The target, a putative bacterial pre-16S rRNA nuclease, has the sequence: MRILGIDYGDKKIGLAFGDSTAHVAVPLEVIRNEGDVTIEALVRRMEEEDIDRVVVGVPLPQGNHSSVQLEKTRKFIATLAHAAPVPVAEEDESFTSVESVRLQQEFNAQADEDALAAMLIVQSYIDQDC

The starting design, a helical minibinder of 86 residues, has the sequence: SLKLEIVKKKKEELKKVANKSKDEEMKRDVNVFLDMVFDSFEKGRKTSFRAEIKMGYLKIRKFEAKSPEIAEEALELLEELEEVAQ

Co-folded model of the target and the binder:
Amino acid sequence: MRILGIDYGDKKIGLAFGDSTAHVAVPLEVIRNEGDVTIEALVRRMEEEDIDRVVVGVPLPQGNHSSVQLEKTRKFIATLAHAAPVPVAEEDESFTSVESVRLQQEFNAQADEDALAAMLIVQSYIDQDC
Amino acid sequence: SLKLEIVKKKKEELKKVANKSKDEEMKRDVNVFLDMVFDSFEKGRKTSFRAEIKMGYLKIRKFEAKSPEIAEEALELLEELEEVAQ
Repeated sequence: MRILGIDYGDKKIGLAFGDSTAHVAVPLEVIRNEGDVTIEALVRRMEEEDIDRVVVGVPLPQGNHSSVQLEKTRKFIATLAHAAPVPVAEEDESFTSVESVRLQQEFNAQADEDALAAMLIVQSYIDQDC
Repeated sequence: SLKLEIVKKKKEELKKVANKSKDEEMKRDVNVFLDMVFDSFEKGRKTSFRAEIKMGYLKIRKFEAKSPEIAEEALELLEELEEVAQ
């Protein structure tokens, strides 16, 4: 299964690829968040790259924190899912482990931080479904 | 095309090197990765190809501690594959 991972942000969106057969995720790039223009570009990427599923990280509440970012992220997901030719899933990024931080340290000199976040989102998703 | 056949040949060479390993995980992981890379190359999926090549380096380096000579040869062939695929 070919997976596109997304770390949503107001100004920047991190992208990663993963393959559930290979059990690996790799950071791809960071793009600007330009609203509907970016949605259309992501949909074209899904078609051009034969993406089977999109996974978007969500900052689910653990304790008492921020529903504003969650609301923005879910609005983005709803818009993307309406336009996308493939399923769009959420992945809870609130539970990123010490292991996820360790992986970021291994890659941080070689990739953008937002693209690394997208990679960790995809890796978490792959690990749960296998 | 000639480029497709050259890339296919490099893929088969790299599979042969990986299959020298007594580590069944290495053999399986590298063979699966190479099939993904070649499929993306053959179908013109440039973004996926680049990302899958990066996965390949990570997959092979995972085995450097246990199989340093095989991993080194495999990394060299992967670099050659990437170069000829341009």

The site combines a charged patch on the target (Arg2, Glu49 and Asp50) with nonpolar surface on its strands (Phe17, Val24, Val26 and Leu28) and a nearby helix (Phe107). The starting binder meets it mainly through helix 3 and the preceding loop. All structures and binding changes described here are computational predictions, not experimental observations. Each design is compared with the parent sequence, meaning the best design up to that point.

The first design edits binder Lys59 to Phe in helix 3, where the lysine has no stable contact with the target. With this variant, binding is expected to stay about level with the parent sequence. The phenylalanine finds no lasting partner either, which probably explains the indifference, and the edit is not kept.

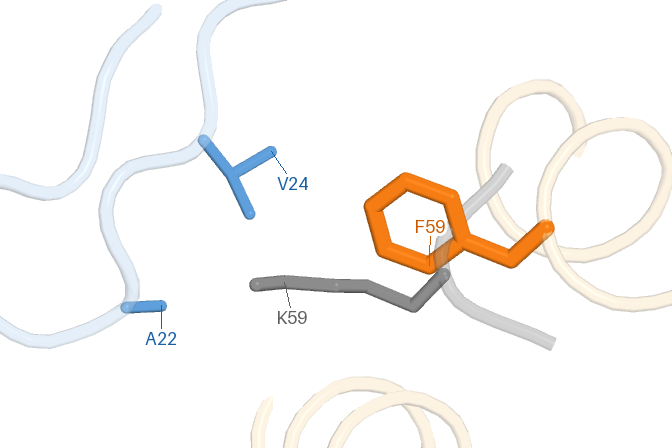
Binder Lys59 to Phe beside target Ala22 and Val24, with the old side chain in gray, the new one in orange and target residues in blue. Only one of the repeated predictions is pictured each time, with dashes for its possible hydrogen bonds; only those that persist from model to model count as bonds in the text.

Two edits are made together: binder Ser40 to Glu in helix 2 and Lys54 to Thr in helix 3. The serine grazes target Arg2, while the lysine has no regular partner. The predicted outcome for binding is a large decline. No reliable bound arrangement emerges, so neither edit can be singled out, and both are dropped.

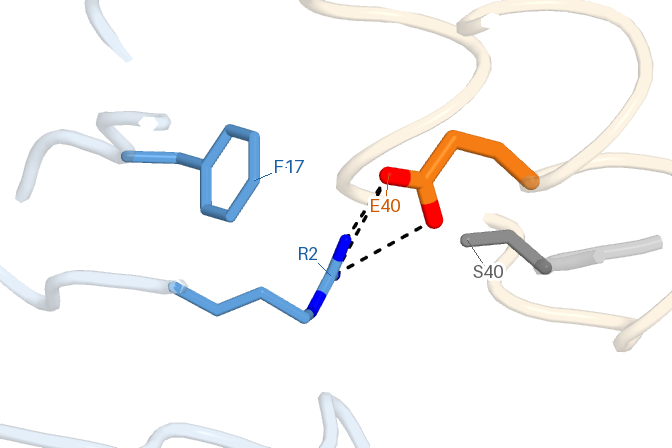
Binder Ser40 to Glu, with target Arg2 and Phe17.

In helix 3, binder Ser48 hydrogen-bonds to target Arg2 and Glu49, and binder Ala51 rests on target Leu28. Introducing Ser48 to Asn with Ala51 to Glu lowers the predicted affinity. The binder's placement becomes uncertain. Asparagine may disturb the hydrogen bonds, or glutamate may sit poorly against nonpolar surface, and neither is retained.

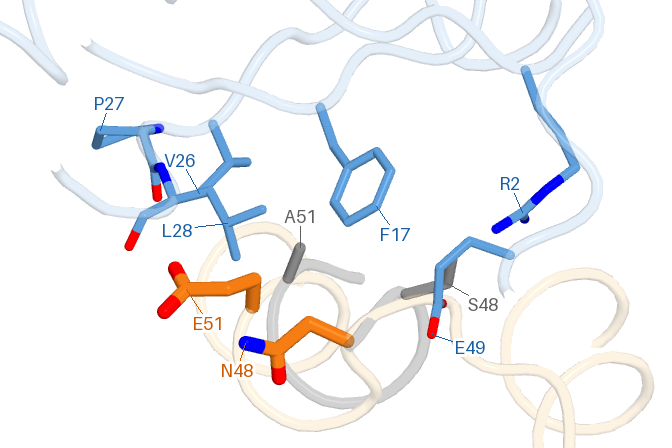
Binder Ser48 to Asn and Ala51 to Glu, overlaid on the parent pose near target Arg2, Phe17, Leu28 and Glu49.

The next design combines binder Thr47 to Arg with Lys54 to Met, both in helix 3. Thr47 lies against target Leu28 and makes a backbone hydrogen bond to Glu49, whereas Lys54 is unengaged. Binding is expected to remain roughly that of the parent sequence, which stays in place. Arg47 keeps the backbone bond and forms salt bridges with target Glu29 and Glu48, but presses against the target's positively charged Arg45. Binder Met54 brushes target Gln110, and binder Ser48 gains contact with target Phe17. Attraction and repulsion may roughly cancel.

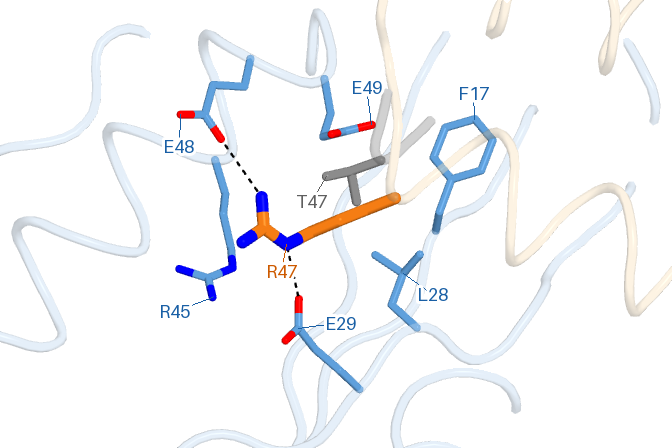
Binder Thr47 to Arg, with target Leu28, Glu29, Arg45, Glu48 and Glu49.

Binder Ser48 to Asp is a single edit at the serine that hydrogen-bonds to target Arg2 and Glu49. The computed outcome is a steep fall in binding, and the serine stays. The complex cannot be modelled with confidence. Although aspartate might pair with Arg2, it would bring negative charge close to Glu49 and remove a hydroxyl donor, a plausible source of the loss.

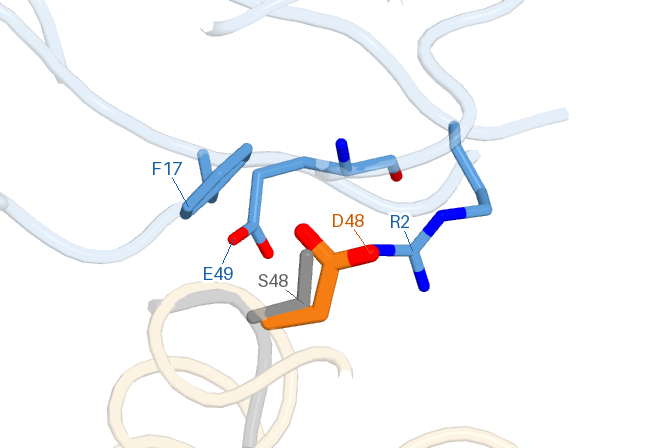
Binder Ser48 to Asp, overlaid on the parent pose with target Arg2, Phe17 and Glu49.

Binder Lys54 to Arg keeps the charge of a residue with no steady partner. Introducing it leaves the predicted affinity about the same. The arginine reaches the backbone of target Pro27, but this hydrogen bond may do little more than replace one to water. The edit is not carried forward.

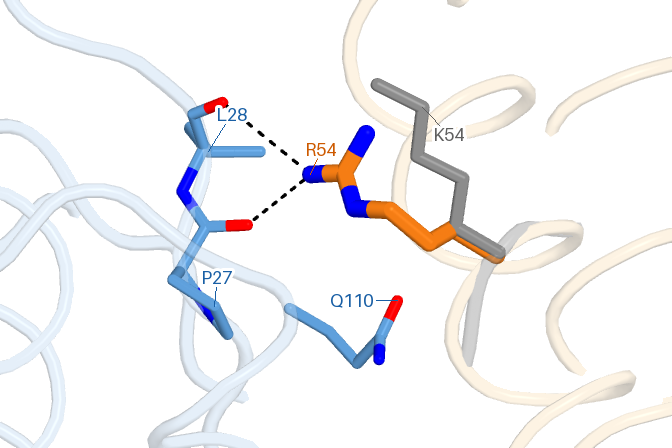
Binder Lys54 to Arg near target Pro27, Leu28 and Gln110, with the old binder overlaid on the new pose.

Another design pairs binder Met36 to Leu, in helix 2, with Lys54 to Met. Met36 only skims target Asp19 and Ala22, and Lys54 makes no lasting contact. For this variant, binding is expected to increase over the parent sequence. Leu36 settles against target Asp19 and Met54 against target Val26, while binder Glu52 gains contact with target Phe17. Closer packing along the strands is the likely reason, though neither edit is tested alone. Both enter the parent sequence.

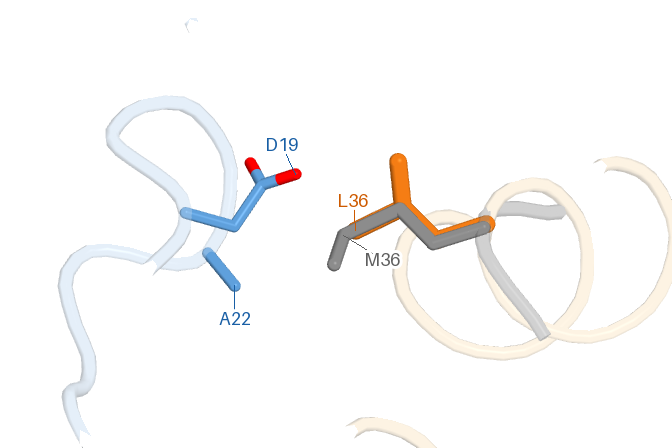
Binder Met36 to Leu, with target Asp19 and Ala22.

Also in helix 2, binder Arg28 to Tyr replaces a residue that does not consistently reach the target. The predicted outcome is a large improvement in binding. Tyr28 hydrogen-bonds to the backbone of target Thr21, binder Val32 comes to rest on target Ala22, and binder Glu52 no longer lies close to the like-charged target Asp19. The tyrosine appears to anchor helix 2 to this target loop, and it is carried forward.

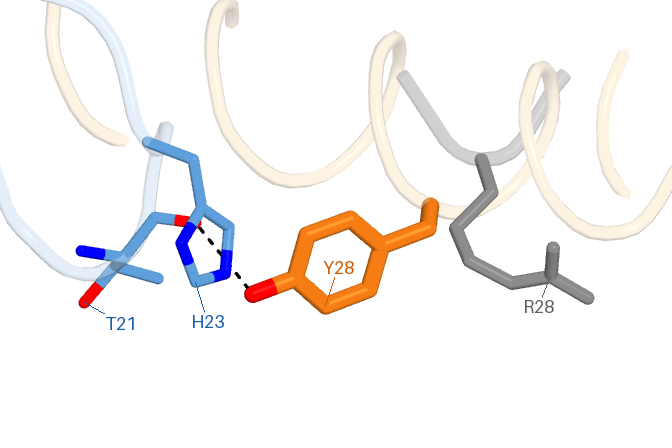
Binder Arg28 to Tyr, with target Thr21 and His23.

Binder Val17, in helix 1, has no stable target contact. Introducing Val17 to Leu raises the predicted affinity, and the edit joins the parent sequence. The leucine is equally detached, so its own contacts do not explain the gain. Elsewhere, binder Met55 now meets target Asp19 and binder Lys59 meets target Val24, perhaps because the larger side chain adjusts how the binder's helices fit together.

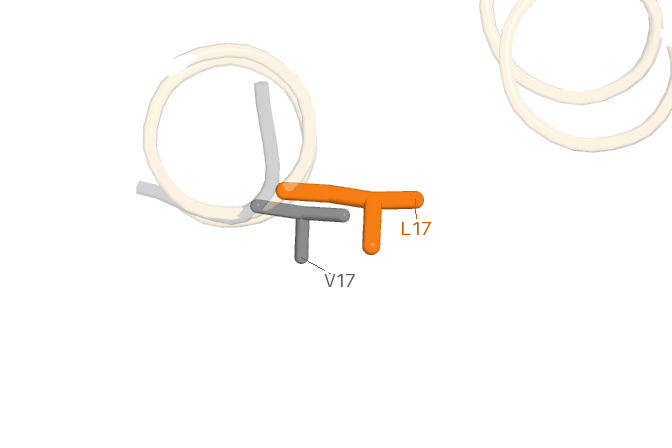
Binder Val17 to Leu, with no target residue near enough to be drawn.

Binder Lys62 to Tyr alters a helix 3 residue in glancing contact with target Arg102. With this edit, binding is expected to fall far below that of the parent sequence. No dependable pose is obtained, leaving the cause open, although a rigid ring may fit less readily than a flexible, charged chain. Lysine is retained.

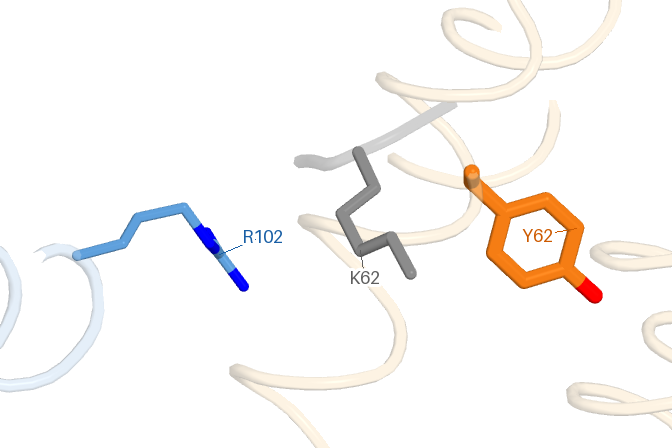
Binder Lys62 to Tyr, overlaid on the parent pose beside target Arg102.

Binder Ser48 to Gly is then combined with Lys62 to Tyr, replacing both the serine bonded to target Arg2 and Glu49 and the lysine near target Arg102. The computed result is a large decline in binding, again without a trustworthy pose, and the design is set aside. Glycine lacks the bonding hydroxyl, but Tyr62 is so damaging alone that the cost of glycine cannot be judged.

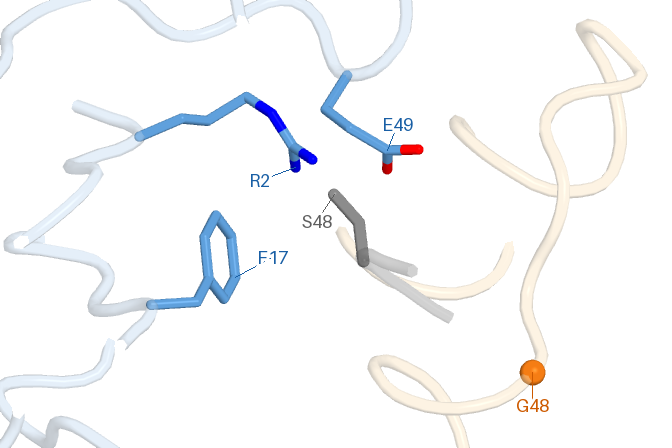
Binder Ser48 to Gly, overlaid on the parent pose with target Arg2, Phe17 and Glu49.

Binder Met55, in helix 3, spreads across target Phe17, Gly18, Asp19, Val24 and Val26. Introducing Met55 to Ala sharply lowers the predicted affinity. Alanine scarcely reaches the valines, and binder Val32, Ala51 and Met54 lose their respective contacts with target Thr21, Phe17 and Val26. Binder Phe33 gains contact with target Val24, but this apparently cannot replace a long nonpolar side chain at the centre of the interface. Methionine stays.

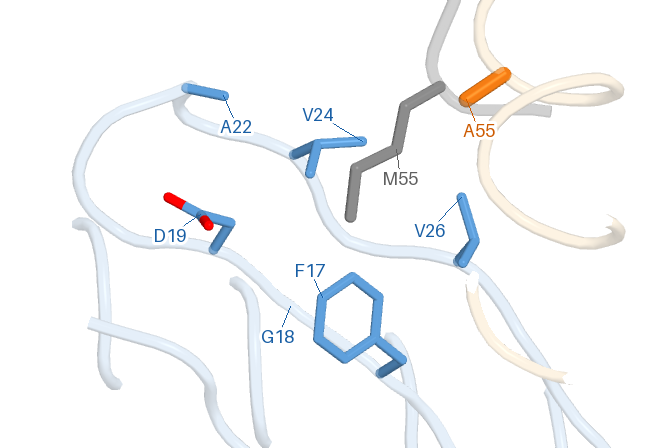
Binder Met55 to Ala, with target Phe17, Gly18, Asp19, Val24 and Val26.

A related design joins binder Met55 to Ala, at that same strand-facing position, with Glu73 to Lys, at a helix 4 position lacking steady target contact. Binding is expected to decrease greatly relative to the parent sequence. Ala55 retains only target Val26, and Lys73 remains unengaged. Contacts rearrange elsewhere, including a new salt bridge from binder Lys62 to target Glu106, yet they seem unable to offset the lost packing. Neither edit is kept.

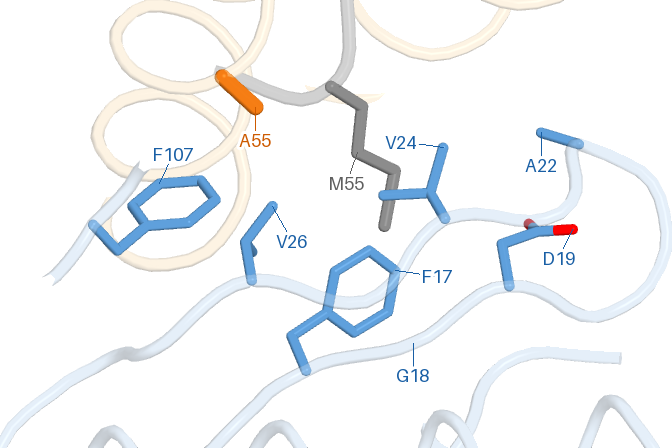
Binder Met55 to Ala, with target Phe17, Asp19, Val24, Val26 and Phe107.

Binder Thr47 to Arg is now made alone, where the threonine lies against target Leu28 and Glu49. The predicted outcome is a large loss of binding, so threonine remains. Arginine again bridges to target Glu29 and Glu48 beside the like-charged target Arg45, but here the binder shifts. Its Tyr28 hydrogen bond moves from target Thr21 to Ala22, and its Val32 and Ala51 leave target Thr21 and Phe17. An edit tolerated earlier thus seems to conflict with the fit that has since developed.

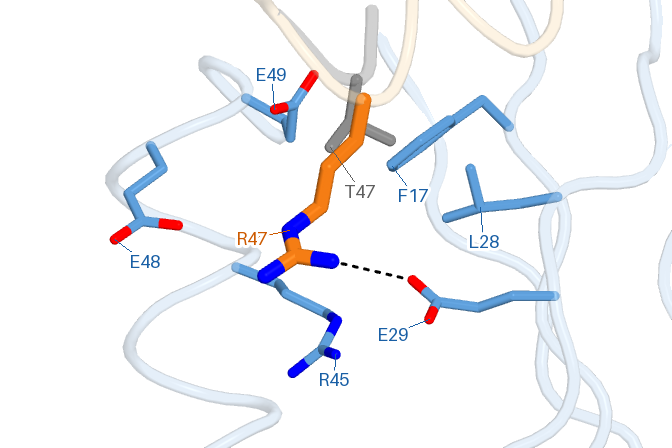
Binder Thr47 to Arg among target Phe17, Leu28, Glu29, Arg45, Glu48 and Glu49.

Binder Val7, in helix 1, has no regular target partner, while Met55 covers the target strands around Phe17 and Val26. Introducing Val7 to Leu with Met55 to Ala greatly lowers the computed affinity. Leu7 stays out of the interface, Ala55 holds only target Val24, and binder Ala51 again loses target Phe17. Since Ala55 is similarly costly alone, it is the probable cause, and both edits are discarded.

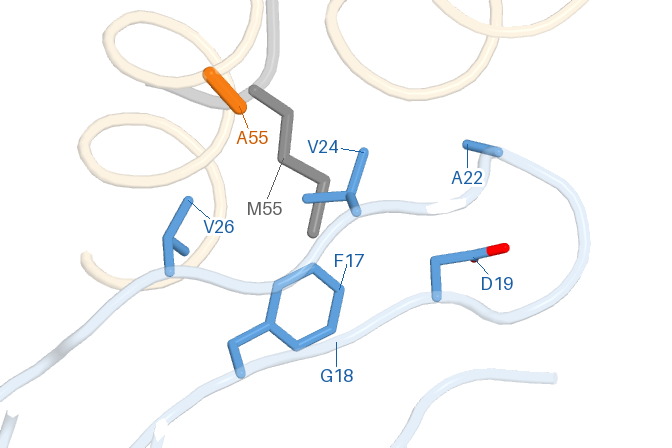
Binder Met55 to Ala facing target Phe17, Gly18, Asp19, Ala22, Val24 and Val26.

Binder Arg45 to Trp changes the loop residue that lies against target Arg2, Glu49 and Asp50, forming a salt bridge with Asp50 despite the like charge of Arg2. For this variant, binding is expected to drop far below the parent sequence, which is retained. Tryptophan touches the same residues but offers Asp50 only a hydrogen bond, and binder Glu52 loses its salt bridge to target Arg2. The lost charge pairs probably outweigh any relief of repulsion.

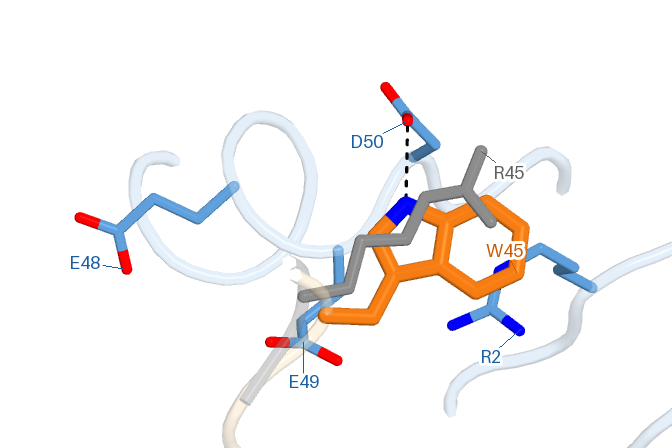
Binder Arg45 to Trp, with target Arg2, Glu48, Glu49 and Asp50.

The best design overall carries Val17 to Leu, Arg28 to Tyr, Met36 to Leu and Lys54 to Met. It is predicted to bind far better than the starting design, with a confidently modelled interface, and its sequence is: SLKLEIVKKKKEELKKLANKSKDEEMKYDVNVFLDLVFDSFEKGRKTSFRAEIMMGYLKIRKFEAKSPEIAEEALELLEELEEVAQ

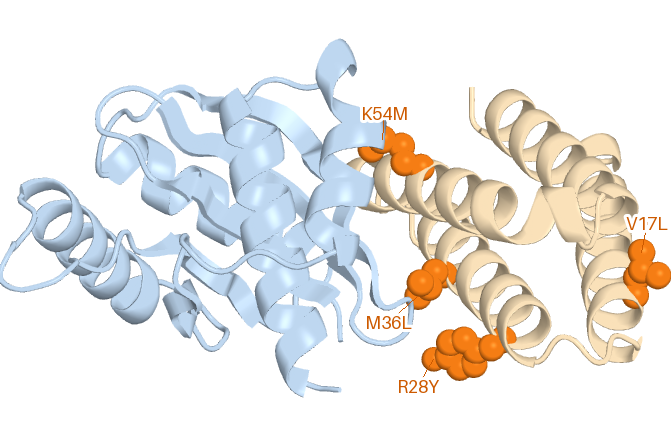
The whole final complex, with the target in pale blue, the binder in pale orange and side chains that differ from the start as orange spheres.

The predictions favor a binder whose helix 3 lays nonpolar side chains across the target's strands and neighbouring helix. A long residue such as Met55 is central, flanked by Ala51 on target Phe17, Met54 on target Val26 and Phe107, and Leu58 on target Leu103, Glu106 and Phe107. In helix 2, they favor Tyr28 bonded to the backbone of target Thr21, with Val32 and Leu36 packing nearby. Binder Leu17 seems to help indirectly.

At the charged patch, they favor a small hydroxyl at binder position 48 and complementary charges, with binder Arg45 facing target Asp50 and binder Glu52 facing target Arg2. Binder Arg61 pairs with target Glu106 at the other end. The binder edits to avoid are shortening Met55 to alanine, placing an acid at 48, and introducing tryptophan at 45, tyrosine at 62 or, in the improved design, arginine at 47. New salt bridges alone do not ensure better predicted binding when the surrounding packing is disturbed.